How does a small helical protein grip a surface where leucines and alanines lie among lysines, arginines and polar side chains? It has to cover the nonpolar atoms without stranding charged or hydrogen-bonding groups away from water. That is the problem posed by this mostly helical site on a bacterial ketosteroid isomerase-like protein.

The target sequence is: MTASHADAQATNLEAVQRYAAAWQSGDRAALADCYHDDFTLHYFGDNAFAGDHVGKQAALTTLAKFSALTNRKLLSIVDVMAGPARATIIARESFERGGQRAEFERVLVYTVRDGKLHECWVLDGDRAGVDRFLAA

The starting minibinder, 76 residues long, is: VSESELEDRMRNAIVEEVADKLEAQQAKYEAKLAVIRAKAGSDEDPEFQKKRAPLRRKNRKKKAPLYKVLFEEINF

Predicted complex (target, then binder):
């Protein structure tokens, strides 16, 4: 029996709720378990991180380099949502680099496969601000 | 060099070292896979997929501790 739209929505919601909880708690083993081996990160903007980072290795290495550069910290999970096709986490984060600090709201759009995060599109509310911070 | 700059340099060095180790492990996996692929003739061959599965699982297990280190630097 294939999943209905309601079943797909429930599966997608469960996956992103699990990820959001692991993120908030700092449970790194749980975080690592949330990602599909084929995970792809789609990042945007005019910066060194922009592009499609295909596969878990490339995607997570990119996220780690981003985190190391920006010393980013989760400030809050604003909302967690899911539909039958996509799931979304709205999060506020702080970046700190070279004595400069900024806060950004990020919209993280996901697809889910086999109960794990398969793709992520990182949509920044202040695209220009993020680009300027990364260029500094 | 400030304490903050030293911390940034240390985090970047850890990420680069782990990334290099992940790349090396992936290269080992790809080399083993290439041998199996050459014998199979195509990726769609059921025997290729059957032999690839345990190699892929082993590669994932070898990478797991490296990913754990990366997650110390992600989203925290």
């Amino acid at each position: 029996m294939t999943a209905s739209h309601a079943d797909a929505q429930a599966t997608n919601l469960e996956a992103v709720q699990r990820y959001a909880a692991a993120w908030q708690s700092g449970d790194r083993a749980a975080l690592a378990d949330c990602y599909h081996d084929d995970f792809t990160l789609h990042y945007f903007g005019d910066n060194a991180f922009a592009g499609d980072h295909v596969g878990k290795q490339a995607a997570l290495t990119t996220l780690a380099k981003f985190s190391a550069l920006t010393n980013r910290k989760l400030l809050s999970i604003v909302d967690v949502m899911a539909g039958p096709a996509r799931a979304t986490i709205i999060a506020r984060e702080s970046f700190e680099r070279g004595g400069q600090r900024a806060e950004f709201e990020r919209v993280l759009v996901y697809t889910v496969r086999d109960g794990k995060l398969h793709e992520c599109w990182v949509l920044d509310g202040d695209r220009a601000g993020v680009d300027r911070f990364l260029a500094a | 060099v400030s304490e903050s700059e030293l911390e940034d340099r240390m985090r970047n060095a850890i990420v680069e070292e782990v990334a290099d180790k992940l790349e090396a492990q992936q290269a080992k996996y790809e080399a083993k896979l290439a041998v199996i692929r050459a014998k199979a003739g195509s990726d769609e061959d059921p025997e290729f997929q059957k032999k690839r599965a345990p190699l892929r699982r082993k590669n994932r297990k070898k990478k797991a501790p490296l990913y754990k280190v990366l997650f110390e630097e992600i989203n925290f």

Every structure here is predicted, and every binding outcome is inferred from those predictions rather than measured. Each round mutates the template, the best design so far, and is judged against it.

What does F71M, in the binder's second helix, do? The starting design has no reliable pose, so F71 has no contacts to assign. Predicted affinity stays about level, and the template is kept. M71 is modelled against target R28, L31, A32 and L60, which suggests that this patch accepts a flexible nonpolar side chain.

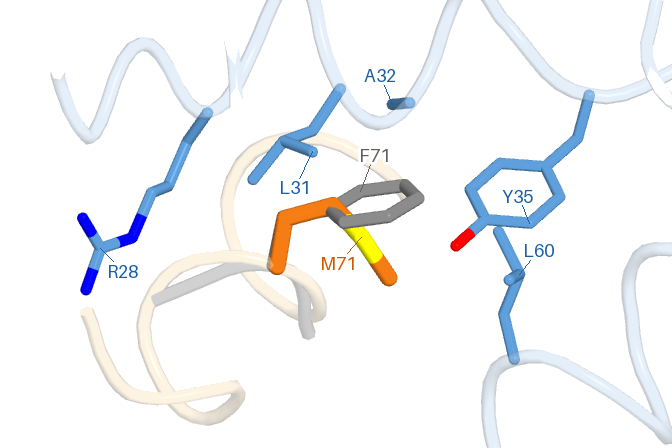
F71M is shown near target R28, L31, A32, Y35 and L60, with the old side chain gray, the new one orange and target residues blue. Dashes in these pictures mark polar contacts in a single prediction; the description keeps to bonds found in a majority of the models.

What about removing the neighboring charge with E72Q? The contacts of E72 are equally uncertain. This variant is predicted to bind better and becomes the template. Q72 only grazes target R28, so direct contact does little to explain the gain.

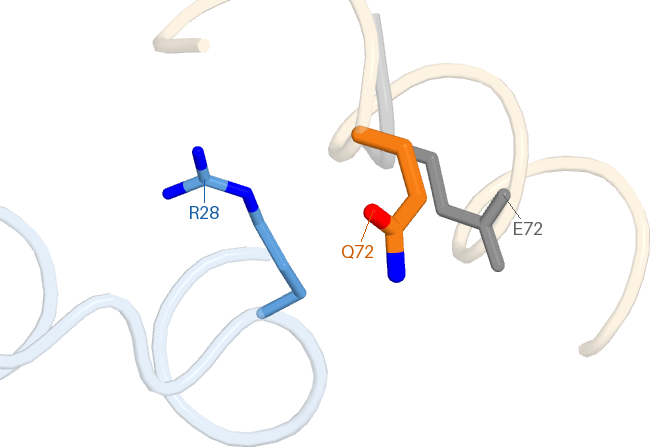
E72Q is shown beside target R28.

How does Y67W, also in helix 2, fare? Y67 lies against target K56, Q57 and L60 and hydrogen-bonds to the Q57 backbone. Predicted affinity decreases sharply, and the mutation is dropped. No dependable pose remains, perhaps because tryptophan is bulkier and cannot put a donor where the tyrosine hydroxyl sits.

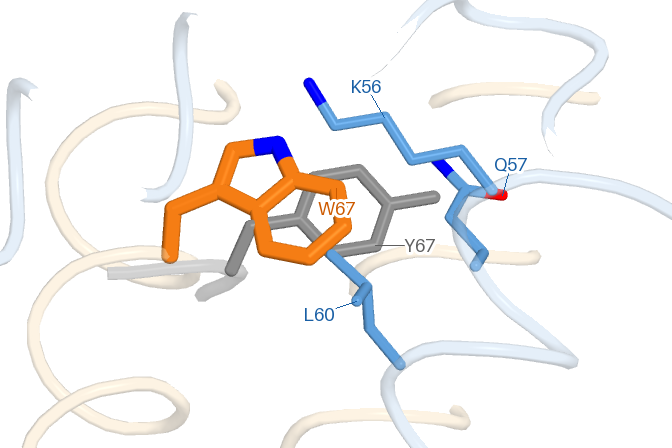
Y67W is shown with target K56, Q57 and L60.

What happens when Q26Y puts a ring on helix 1? Q26 makes only glancing contact with target Q57. The mutation is predicted to be severely damaging, so Q26 stays. The binder can no longer be placed with confidence, an effect that so slight an original contact does not explain.

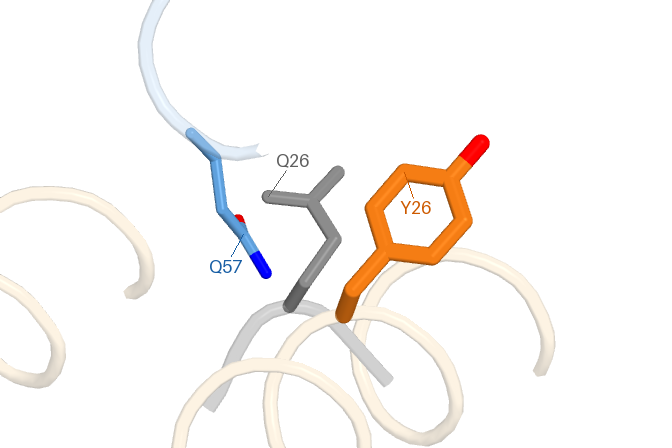
Q26Y is shown beside target Q57.

And if F71D puts an acid on helix 2? In the current template, F71 rests on target L31, A32, Y35 and L60, while its backbone hydrogen-bonds to target R28. The variant is predicted to bind far worse and is discarded. Its pose is uncertain. A carboxylate would probably have to shed water to enter this nonpolar patch, and would fill less of it.

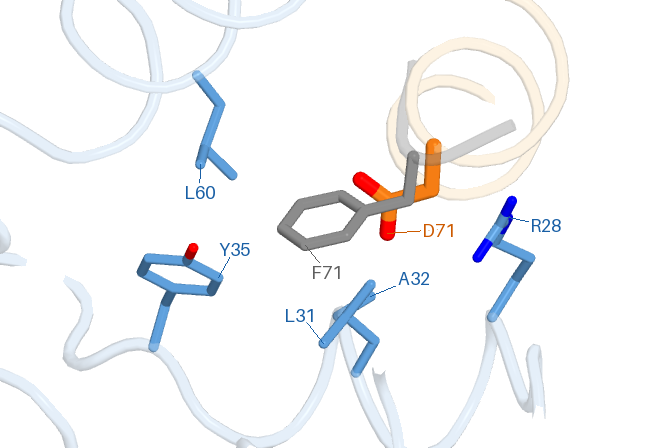
F71D is laid onto the earlier design's pose, among target R28, L31, A32, Y35 and L60.

Does E73Y matter, given that E73 in helix 2 has no consistent contact with the target? Predicted affinity increases greatly, and the mutation joins E72Q in the template. Y73 merely brushes target A64, S67 and A68, but helix 1 gains contacts: binder N12 hydrogen-bonds to the backbone of target L69, binder E16 meets target K65, and binder A19 meets target T61. The benefit may therefore be indirect, arising from how the whole binder sits.

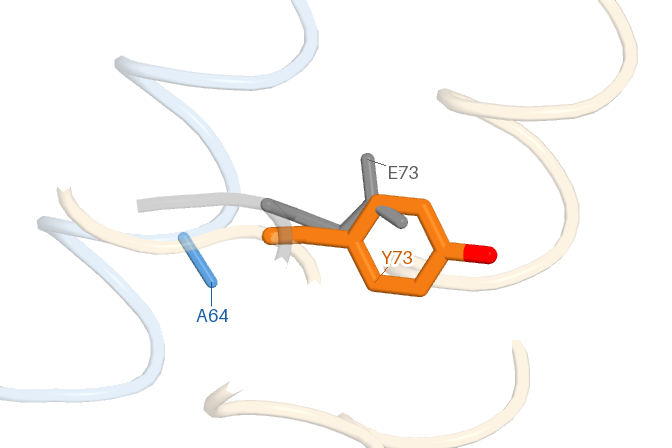
E73Y is shown next to target A64.

What follows from A19D, where the small A19 of helix 1 sits against target T61? The modelled interface deteriorates badly, and alanine is retained. The variant has no trustworthy pose, plausibly because this close approach leaves little room for a larger, charged group and its water.

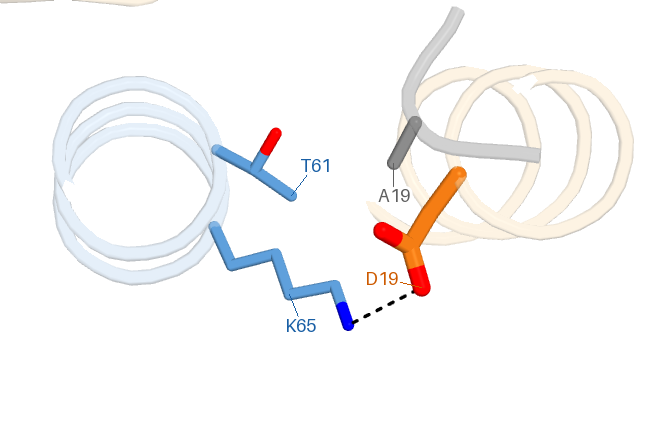
A19D is shown with target T61 and K65.

How does the design respond to the shorter side chain of L70V? From helix 2, L70 touches target L60, T61 and A64. The mutation is predicted to be tolerated, leaving the template as it is. V70 reaches only target L60, so leucine's other contacts appear to add little.

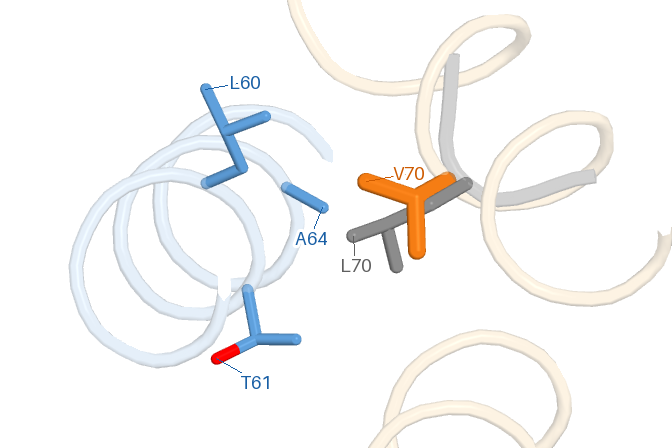
L70V is shown facing target L60, T61 and A64.

What of a larger side chain in helix 1, with V15Y? V15 nestles against target A64, K65 and A68. Much worse binding is predicted, and valine stays. The variant finds no convincing placement. With the target helix so close, a tyrosine ring probably holds the two surfaces apart.

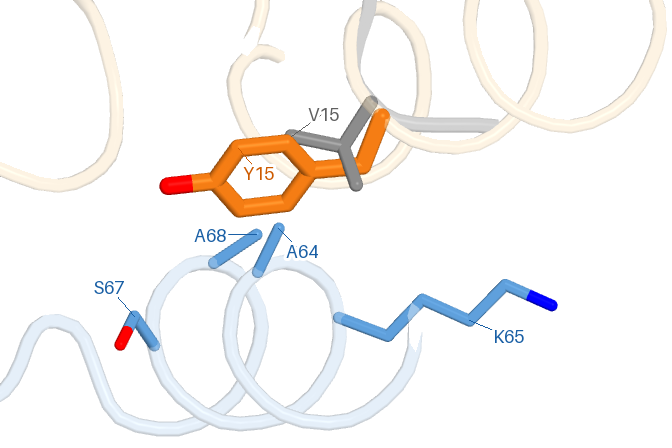
V15Y is laid onto the earlier design's pose, near target A64, K65, S67 and A68.

How does L22N play out opposite a polar partner? L22, in helix 1, leans on target Q57 and also hydrogen-bonds to it through its own backbone. Predicted affinity decreases steeply, so the template is unchanged. The pose becomes unreliable. Leucine may cover the nonpolar stem of the glutamine, or support the binder's helix, better than asparagine does.

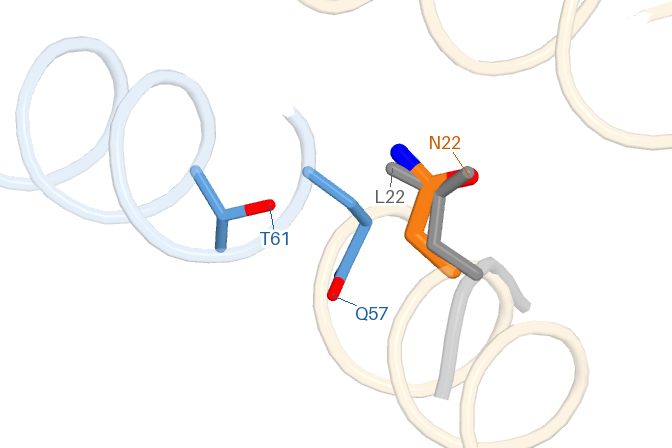
L22N is shown with target Q57 and T61.

What does L70Y make of leucine's place against target L60, T61 and A64? It is predicted to be advantageous and is carried forward. Y70 keeps those partners and adds a hydrogen bond to target T61, although the contacts gained earlier by binder N12, E16 and A19 are lost. A ring that both covers the patch and bonds to the threonine seems to outweigh those losses.

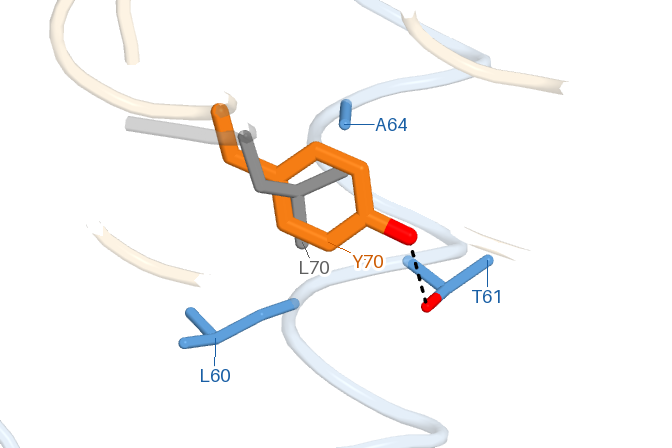
L70Y is shown facing target L60, T61 and A64.

In the loop after helix 2, what is the effect of I74M? I74 spreads over target A64, S67 and A68. Predicted binding hardly changes, and the template keeps isoleucine. M74 touches only target A64, suggesting that the wider coverage is dispensable.

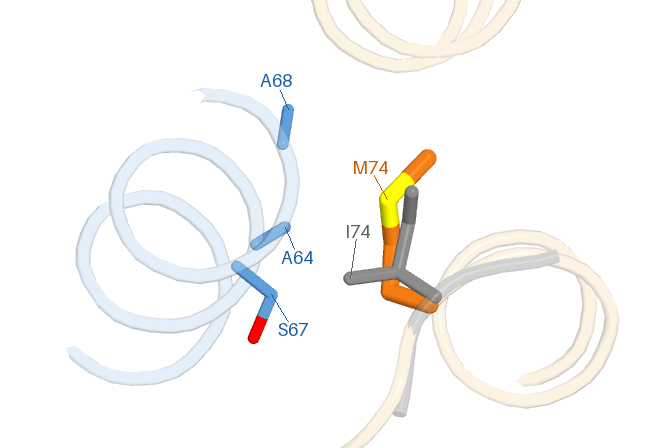
I74M is shown with target A64, S67 and A68.

How about N75D, next along the loop? N75 hydrogen-bonds to target R28 and, through its backbone, to target S67. The change is predicted to be tolerated but is not adopted. D75 keeps the backbone bond and trades target R28 for contact with target K73, while binder R11 loses its bond to the backbone of target A68. These changes may roughly cancel.

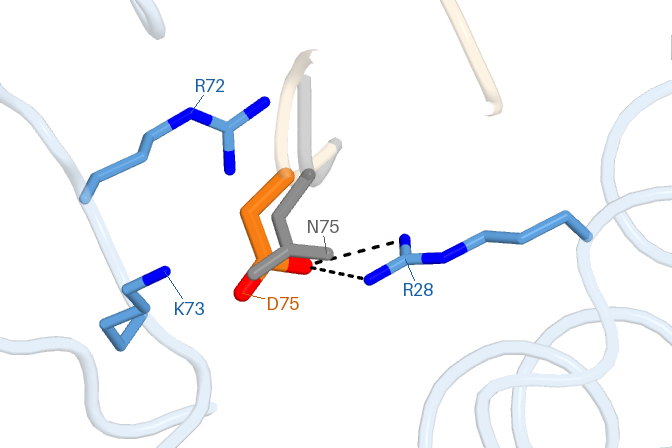
N75D is shown near target R28, R72 and K73.

What happens with the small amide of Y67N? Y67 still spans target K56, Q57 and L60 and bonds to the Q57 backbone. The modelled interface deteriorates greatly, and tyrosine stays. N67 touches only target Q57, and the binder shifts: its Y70 meets target Q57, its F71 meets target K56, and its V15 leaves target A64. Binder R11 abandons target A68 and N71 and approaches the like charge of target R28. The ring apparently helps hold the binder in register.

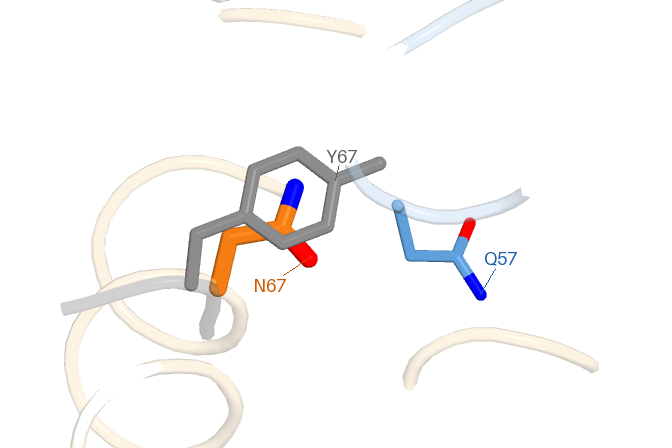
Y67N is shown by target Q57, with the old binder laid onto the new pose.

What comes of N75V, which puts a nonpolar residue where asparagine bonds to target R28 and S67? Predicted affinity is essentially unchanged, and the template stands. V75 makes neither bond and settles against target A64. Together with N75D, this suggests an adaptable position.

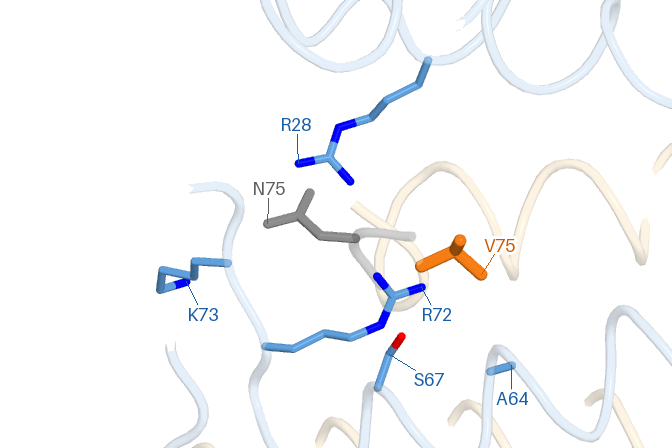
N75V is shown among target R28, A64, S67, R72 and K73.

How does Y67S fare, keeping a hydroxyl but removing the ring that lies on target K56, Q57 and L60? It is predicted to be highly damaging and is set aside. S67 has no lasting contact with the target, and the binder adopts a different pose. Serine is presumably too short to supply either the packing or the bond to the target backbone.

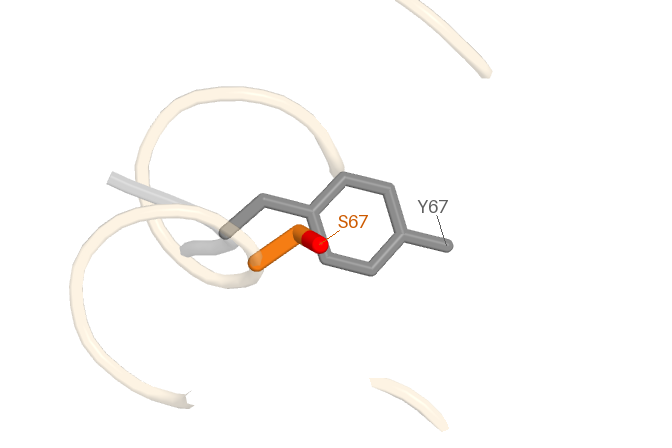
Y67S is shown with the old binder laid onto the new pose and no target residue close enough to draw.

And Q26F, a ring without a hydroxyl where glutamine skims target Q57? The variant is predicted to bind worse, so glutamine remains. F26 also just skims target Q57, and the backbone of binder L22 gains a hydrogen bond to that residue. Both rings tried here are disfavored, for reasons the contacts do not reveal.

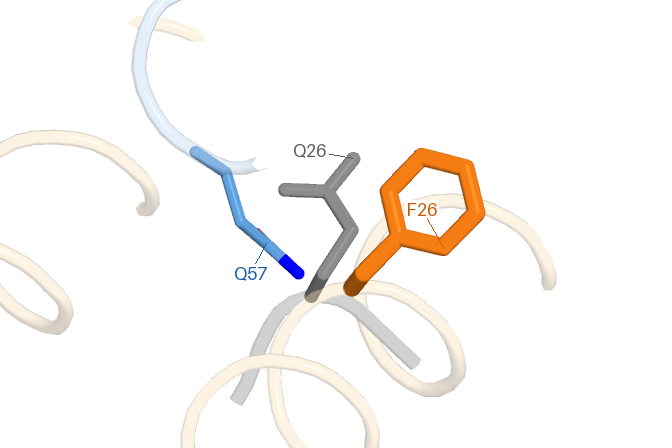
Q26F is shown beside target Q57.

The best design overall is E72Q+E73Y+L70Y, which has a confidently modelled interface and is predicted to bind far better than the start.

Its sequence is: VSESELEDRMRNAIVEEVADKLEAQQAKYEAKLAVIRAKAGSDEDPEFQKKRAPLRRKNRKKKAPLYKVYFQYINF

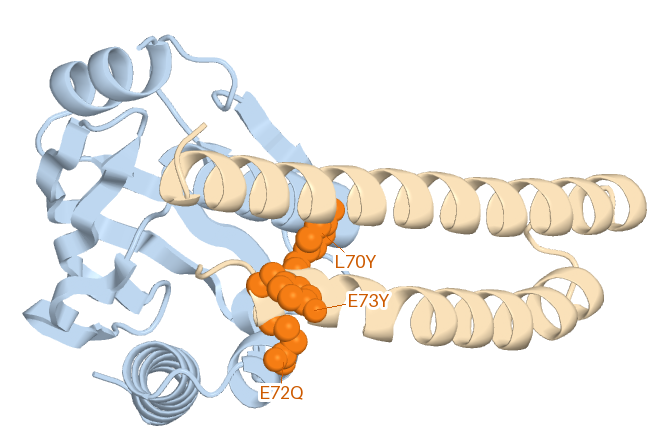
The whole final complex is shown with the target pale blue, the binder pale orange and the side chains of E72Q+E73Y+L70Y as orange spheres.

What, then, does this target want? The predictions favor an aromatic face on binder helix 2. Y67 covers target K56, Q57 and L60 and bonds to the Q57 backbone, a role that tryptophan, asparagine and serine fail to fill. Y70 combines packing with a bond to target T61. F71 occupies the nonpolar patch of target L31, A32, Y35 and L60, where aspartate is strongly disfavored; methionine is tolerated, though tried only in the uncertain starting design. Nearby, the predictions prefer binder Q72 and Y73 to glutamates, despite their scant contact.

On helix 1, the predictions favor compact V15 and A19 and nonpolar L22. Polar contacts surround this core, including salt bridges from binder E16 to target K65 and from binder R60 to target D37, but no mutation tests these bridges. Binder loop positions 74 and 75 are forgiving. The changes to avoid in the binder, by these predictions, are replacing Y67, an acid at 19 or 71, a bulky ring at 15 or 26, and a short polar side chain at 22.